# Refining a helical minibinder against a MarR-family regulator

The target, a DNA-binding transcriptional regulator of the MarR family: MALEIHNMAGHLIRRLNQISASVFQERMKAQGLTMTSVQFAAMNAVRAHPGMDQARLAGMIAYDRATIGGVVDRLESKGLLTRRVCEQDRRARLVSLTEAGEALLDELIPVVRSFQEDILSGLSEAERAEFLRLAAKAADGGNHLSRAPLILEKKS

The starting design, an 86-residue minibinder: GKMTEKEKEKERKKLEKELKKLKKKFRKFQRDIMRSFRKLERLKDAGIGPELAQEMIDALDYVMDAAIFQYENKKNILLYQISKLQ

In silico complex, binder last:
């Protein structure tokens, strides 16, 4: 019956990414805000590690440096973060949130948390927990195949 | 086999060149879109069609997000093709 089932991992991941992006965009718009998920992720990482090297930010949220360069430029233009050249290594760009960036992130976190369940609304609470566990396991196991791998802080 | 090591090396270099062009084109797009953001912010701050300017600013953020997605996809395809030539 369902012979050519779209049960292939790649297809399912693409569908879930489309849902996640749509929910994020809709809910930000409902708050009168324009914030993309990559902009939100970048702000989160910068708050967790103020004054961090921009290149390390890319690895922390699993984007390449070209992508993050543009995202940081955009966030700086919004007045949400600042960037300075490291005295010891002029190639390093150190990033920190502004006061406005801190305040906005505090406002956004509960909103983003509130709709995470909606992205997986077809699953029960127990199924969501298991899905997230398995998805993380799969992503970690495949990290070496990514050209923008996740690079976490050691011992943290 | 199908390809010699020499043929693989030539194809890999071609794909790496395409990857370099893709990154250059994407970075140019990022600079261009930032100029557009700045122009629209100036109009908004000057009170020239500020509601429309804000709507256009919002649309550009979504365009930038879509461009990131497209760039990442094209990059991953090229990197996969390069990896198959090992």
């Amino acid at each position: 019956m369902a012979l050519e089932i779209h049960n292939m991992a790649g297809h399912l991941i693409r569908r879930l990414n489309q849902i996640s992006a749509s929910v994020f965009q809709e809910r930000m718009k409902a708050q009168g805000l324009t914030m993309t998920s990559v902009q939100f992720a970048a702000m989160n990482a910068v708050r967790a590690h103020p004054g961090m090297d921009q290149a390390r930010l890319a690895g922390m949220i699993a984007y390449d440096r070209a992508t993050i360069g543009g995202v940081v430029d955009r966030l700086e233009s919004k007045g949400l973060l600042t960037r300075r050249v490291c005295e010891q290594d002029r190639r390093a760009r150190l990033v920190s949130l502004t006061e406005a960036g801190e305040a906005l992130l505090d406002e956004l976190i509960p909103v983003v948390r509130s709709f995470q369940e909606d992205i997986l609304s077809g699953l029960s609470e127990a199924e969501r927990a298991e899905f997230l566990r398995l998805a993380a396991k799969a992503a970690d196991g495949g990290n070496h195949l990514s050209r923008a791998p996740l690079i976490l802080e050691k011992k943290s | 086999g199908k390809m010699t090591e020499k043929e693989k090396e030539k194809e890999r270099k071609k794909l790496e060149k395409e990857l370099k062009k893709l990154k250059k084109k994407f970075r140019k797009f990022q600079r261009d879109i930032m100029r557009s953001f700045r122009k629209l912010e100036r109009l908004k701050d000057a009170g020239i069609g500020p509601e429309l300017a804000q709507e256009m600013i919002d649309a550009l953020d979504y365009v930038m997000d879509a461009a990131i997605f497209q760039y990442e996809n094209k990059k991953n395809i090229l990197l996969y093709q390069i990896s198959k030539l090992q």

The site included a helical stretch of the target bearing Ala66, Thr67, Gly70, Val71, Arg74 and Lys78, along with helical Gln39 and the loop residues Thr34, Thr36, Asp64 and Arg147. The binder met it with helices 1 and 2.

All structures and binding effects described here were computed, not measured. Each variant was built on the baseline, the best design up to that point, and compared with it. Substitutions always refer to the binder.

## 1. Phe26 to Ile, Ile68 to Leu, Lys75 to Met and Leu79 to Met

Phe26 rested on target Ala66 and Thr67, and Ile68 on Thr67. Lys75 formed a salt bridge with target Asp64, while Leu79 lay against target Arg147. Our calculations indicated that these substitutions together disfavored complex formation, and the baseline stayed.

The variant could not be placed reliably on the target. Methionine cannot form a salt bridge, which may have mattered, but no single change could be blamed.

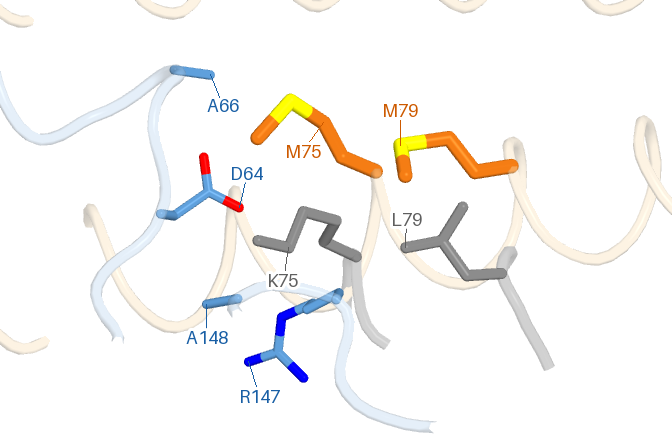
Lys75 to Met and Leu79 to Met near target Asp64, Ala66, Arg147 and Ala148, with old side chains gray, new ones orange and target residues blue. Each close-up shows one of several predicted models, with close polar atoms joined by dashes; a bond that most other predictions lack is treated as absent in the text.

## 2. Met64 to Trp

Met64, on helix 2, covered target Gly70, Val71 and Arg74. The model reported impaired binding with tryptophan, so methionine remained.

Tryptophan touched the same residues, leaving the drop unexplained by contacts. Its rigid ring may have fitted these surroundings less easily than flexible methionine.

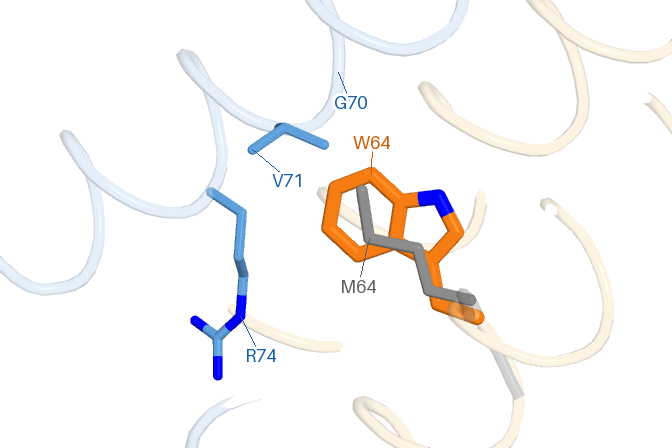
Met64 to Trp beside target Gly70, Val71 and Arg74.

## 3. Met64 to Leu

Leucine was next substituted for the same methionine over target Gly70, Val71 and Arg74. This variant was predicted to bind far more loosely than the baseline and was dropped.

No dependable binding geometry emerged. Glycine leaves room on a helix surface, and short, branched leucine perhaps could not reach across it as methionine and tryptophan did.

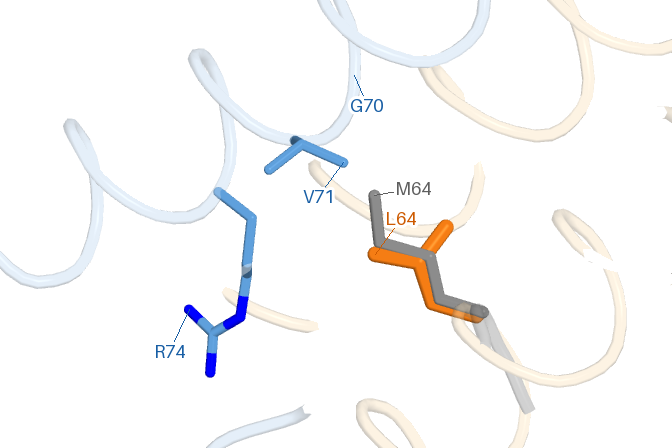
Met64 to Leu with target Gly70, Val71 and Arg74.

## 4. Phe69 to Val

Phe69, on helix 2, only grazed target Asn17. Introducing valine left predicted affinity essentially unchanged, and the baseline stayed.

Valine made no lasting contact with the target, suggesting that the ring had contributed little.

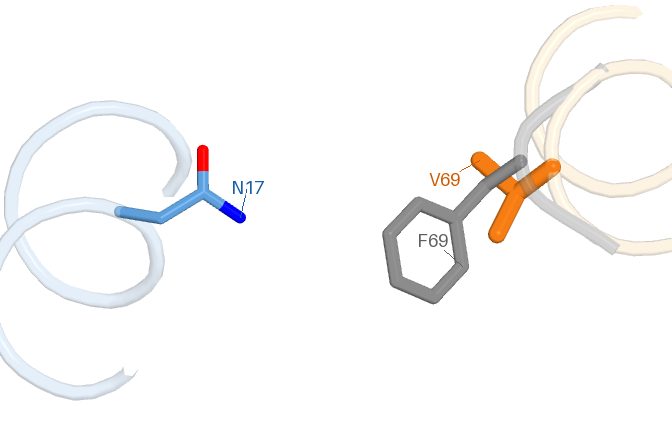
Phe69 to Val near target Asn17.

## 5. Phe37 to Asp

Phe37, on helix 1, leaned against target Arg74. Incorporating aspartate was not expected to alter affinity appreciably, and it was not kept.

Aspartate formed a salt bridge with that arginine. The backbone of binder Ile57 also gained a hydrogen bond to it, while binder Asp58 lost one to target Thr34. Arginine can pair with rings or acids, and these exchanges apparently balanced.

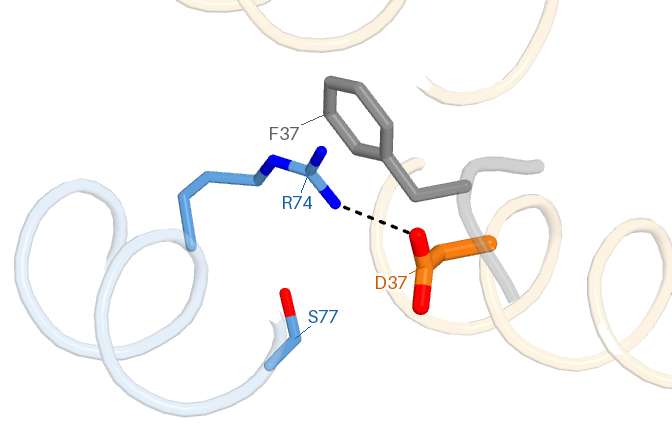
Phe37 to Asp near target Arg74 and Ser77.

## 6. Leu79 to Glu

Leu79, late in helix 2, lay against target Arg147. Our calculations indicated that glutamate favored complex formation, and this variant became the baseline.

Glu79 still touched Arg147. Binder Asn76 now did too, binder Tyr71 reached target Ala66, and binder Glu72 hydrogen-bonded to the backbone of target Asp64. An acid plausibly suited the positively charged arginine and helped the helix settle, although no salt bridge appeared.

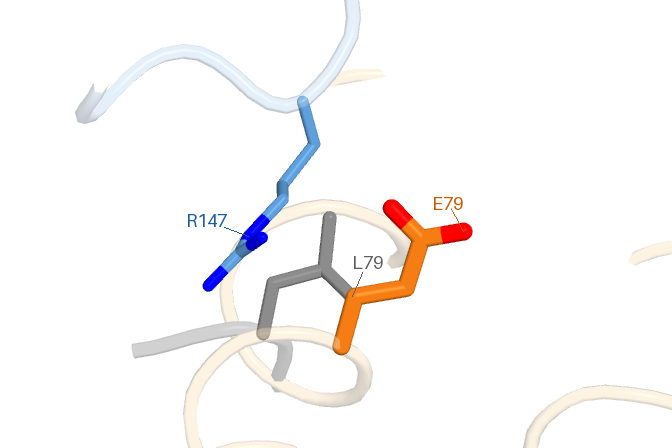
Leu79 to Glu beside target Arg147.

## 7. Phe26 to Tyr, Met34 to Leu, Asp58 to His and Tyr62 to Arg

On helix 1, Phe26 touched target Ala66 and Thr67, and Met34 touched target Asp73 and Arg74. On helix 2, Asp58 hydrogen-bonded to target Thr34, and Tyr62 met target Gln25 and Thr34. The model reported severely impaired binding for the combination, which was discarded.

The complex had no trustworthy arrangement. Altering both helices may have disturbed too much packing, but the individual effects were inseparable.

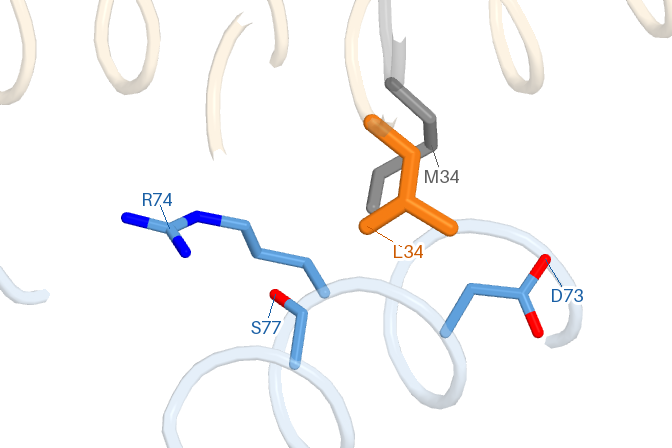
Met34 to Leu near target Asp73, Arg74 and Ser77.

## 8. Asp58 to Ile, Glu72 to Gln, Lys75 to Arg and Tyr80 to Lys

Asp58 hydrogen-bonded to target Thr34, and Glu72 to target Thr67 and the Asp64 backbone. Lys75 paired with Asp64 and bonded to the backbone of target Arg147, which Tyr80 merely brushed. This variant was predicted to be far looser than the baseline and was set aside.

Its position on the target was uncertain. Removing acids and adding a lysine made the binder more positive, possibly a poor match for the site's basic residues.

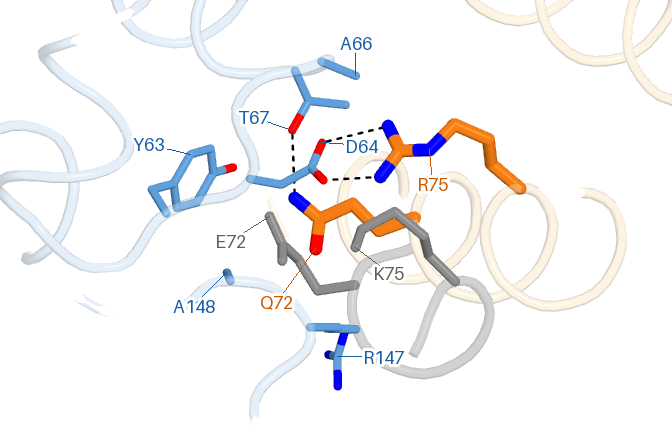
Glu72 to Gln and Lys75 to Arg near target Tyr63, Asp64, Thr67 and Arg147.

## 9. Asp61 to Glu

Asp61, on helix 2, touched target Thr34, hydrogen-bonded to Gln39 and formed salt bridges with Arg74 and Lys78. Introducing glutamate increased predicted affinity, giving a new baseline.

Glu61 kept the polar interactions, though not the Thr34 contact in this model, and binder Glu41 gained a salt bridge to Arg74. The extra methylene probably let the same charge meet its partners with better geometry.

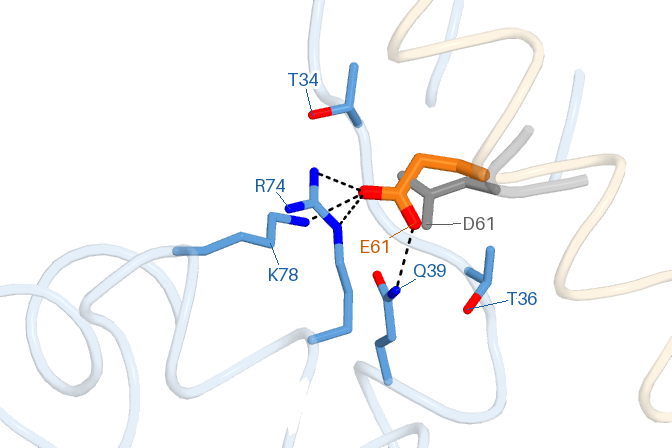
Asp61 to Glu among target Thr34, Gln39, Arg74 and Lys78.

## 10. Ala59 to Glu, Met64 to Trp, Asn73 to Gln and Lys75 to Arg

Ala59 and Asn73, both on helix 2, had no persistent target partners. Met64 covered target Gly70, Val71 and Arg74, and Lys75 paired with target Asp64. Incorporating all four substitutions was expected to boost affinity, and all were carried forward.

Glu59 and Gln73 made no lasting contacts, and Trp64 kept methionine's partners. Arg75 retained the salt bridge and, like binder Asn76, now hydrogen-bonded to the backbone of target Arg147. Binder Glu79 moved near the similarly charged Asp64.

The backbone bonds may have helped, but no substitution could take the credit alone. Tryptophan had fared worse by itself on an earlier baseline, so either its surroundings now suited it or the other changes outweighed its cost.

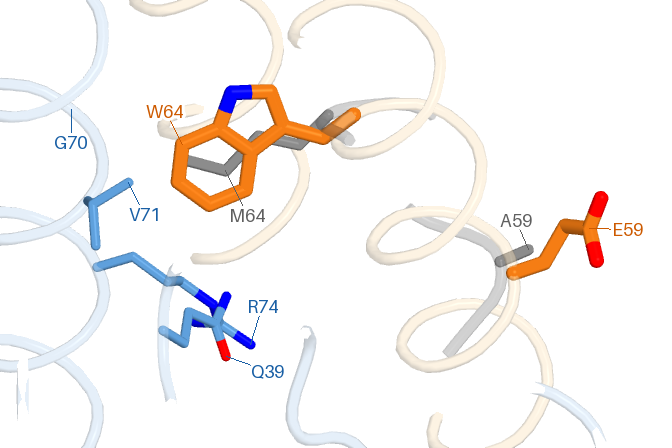
Met64 to Trp and Ala59 to Glu with target Gln39, Gly70, Val71 and Arg74.

## 11. Glu61 to Ala

Glu61 linked target Gln39, Arg74 and Lys78. Our calculations indicated that alanine strongly disfavored complex formation, so glutamate stayed.

Ala61 only skimmed target Thr34 and Thr36. Contacts shifted nearby, with binder Gln54 and Ile57 reaching Thr34, but apparently could not replace the lost hydrogen bond and salt bridges. Together with the aspartate comparison, this suggested that charge was crucial here and length a refinement.

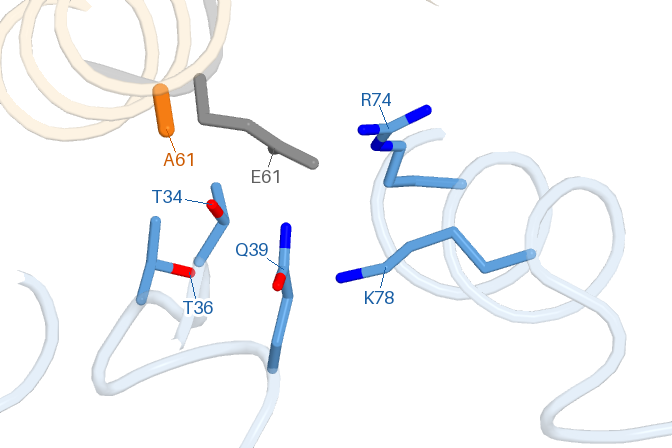
Glu61 to Ala among target Thr34, Thr36, Gln39, Arg74 and Lys78.

## 12. Phe26 to Tyr

Phe26 rested on target Ala66 and Thr67. The model reported impaired binding with tyrosine, and phenylalanine was retained.

Tyr26 held neither contact, although binder Gln30 now touched target Gly70. The added hydroxyl may have been too bulky or polar for this small patch.

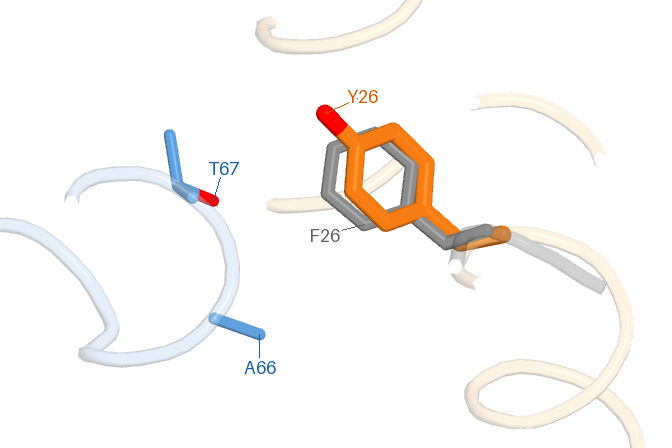
Phe26 to Tyr near target Ala66 and Thr67.

## 13. Asp58 to Asn

In this baseline, Asp58 simply lay against target Thr34. The asparagine variant was predicted to bind on par with the baseline and was not adopted.

Asn58 kept the contact, implying that a neutral threonine partner did not require a charge.

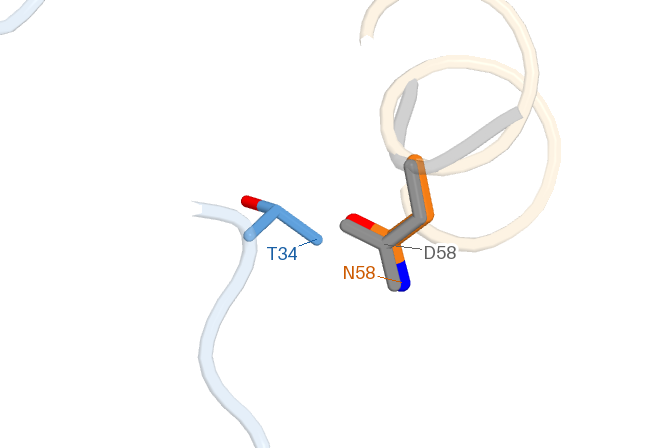
Asp58 to Asn beside target Thr34.

## 14. Lys23 to Glu

Lys23, on helix 1, had no stable contact with the target. Introducing glutamate increased predicted affinity, and the variant became the baseline.

The contacts did not explain this. Glu23 sat near target Asp64, a like charge, and binder Arg75 lost its bond to the target Arg147 backbone, although binder Glu79 moved away from Asp64. A more negative binder may have suited the basic site overall.

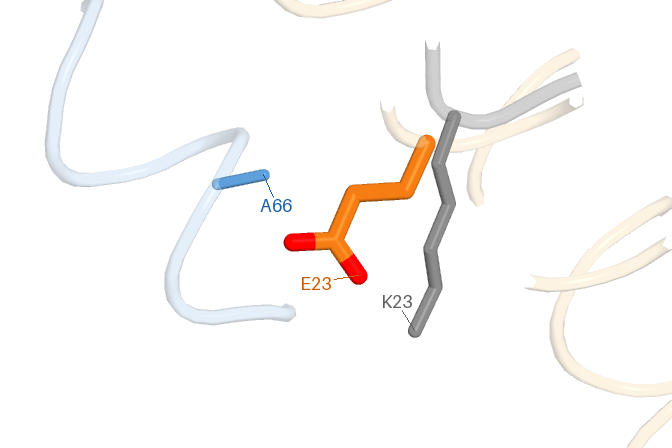
Lys23 to Glu near target Ala66.

## 15. Gln30 to Arg

Gln30, on helix 1, hydrogen-bonded to the backbone of target Ala66. Incorporating arginine was expected to reduce affinity sharply, so glutamine stayed.

Arg30 kept that bond and, along with binder Met34, touched target Gly70. However, binder Trp64 lost contact with target Val71 and Arg74. The longer, positively charged side chain may have crowded the area and displaced the tryptophan.

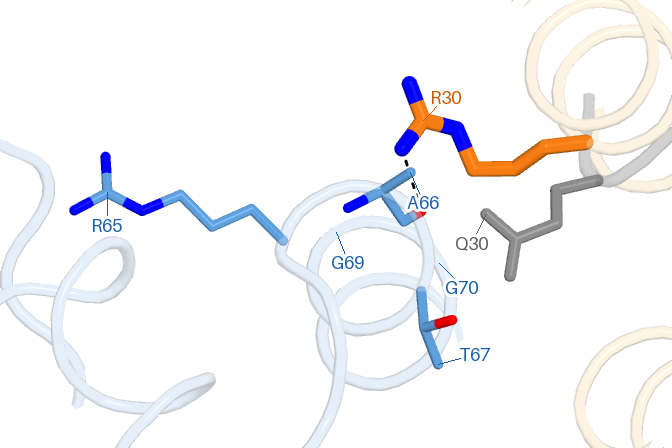
Gln30 to Arg near target Arg65, Ala66, Thr67 and Gly70.

## The final design

The best design came from variant 14: GKMTEKEKEKERKKLEKELKKLEKKFRKFQRDIMRSFRKLERLKDAGIGPELAQEMIDELEYVWDAAIFQYEQKRNILEYQISKLQ

It carried Lys23 to Glu, Ala59 to Glu, Asp61 to Glu, Met64 to Trp, Asn73 to Gln, Lys75 to Arg and Leu79 to Glu. It was predicted to bind far better than the starting design, with a confidently modelled interface.

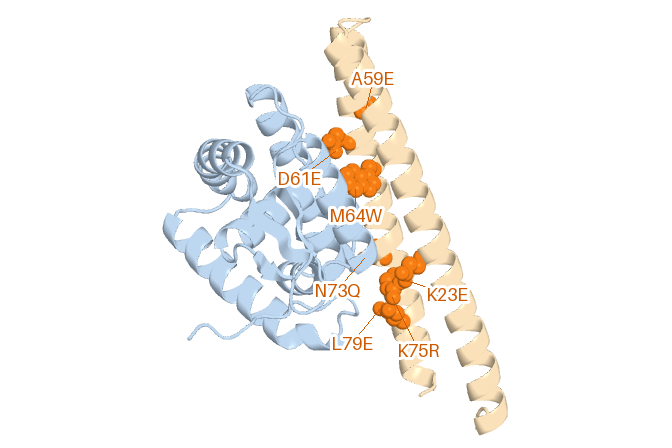
The final complex, with the target pale blue, the binder pale orange and side chains that differ from the start as orange spheres.

## What this target wants from a binder

The predictions favored an acid at binder position 61, preferably glutamate, facing target Gln39, Arg74 and Lys78. Binder position 64 suited a far-reaching hydrophobic side chain over target Gly70 and Val71: methionine, or tryptophan in the company of other changes. Binder Phe26 and Gln30 were the preferred partners for the patch around target Ala66.

Farther along helix 2, the favored designs kept binder Tyr71, Glu72 and a basic residue at 75 around target Asp64, though none was tested alone. Glutamate was favored at binder position 79, beside target Arg147, and at 23 for less clear reasons. Binder positions 37, 58 and 69 tolerated the single substitutions tried.

The models argued against removing the acid at 61, and against leucine at 64, tyrosine at 26 or arginine at 30.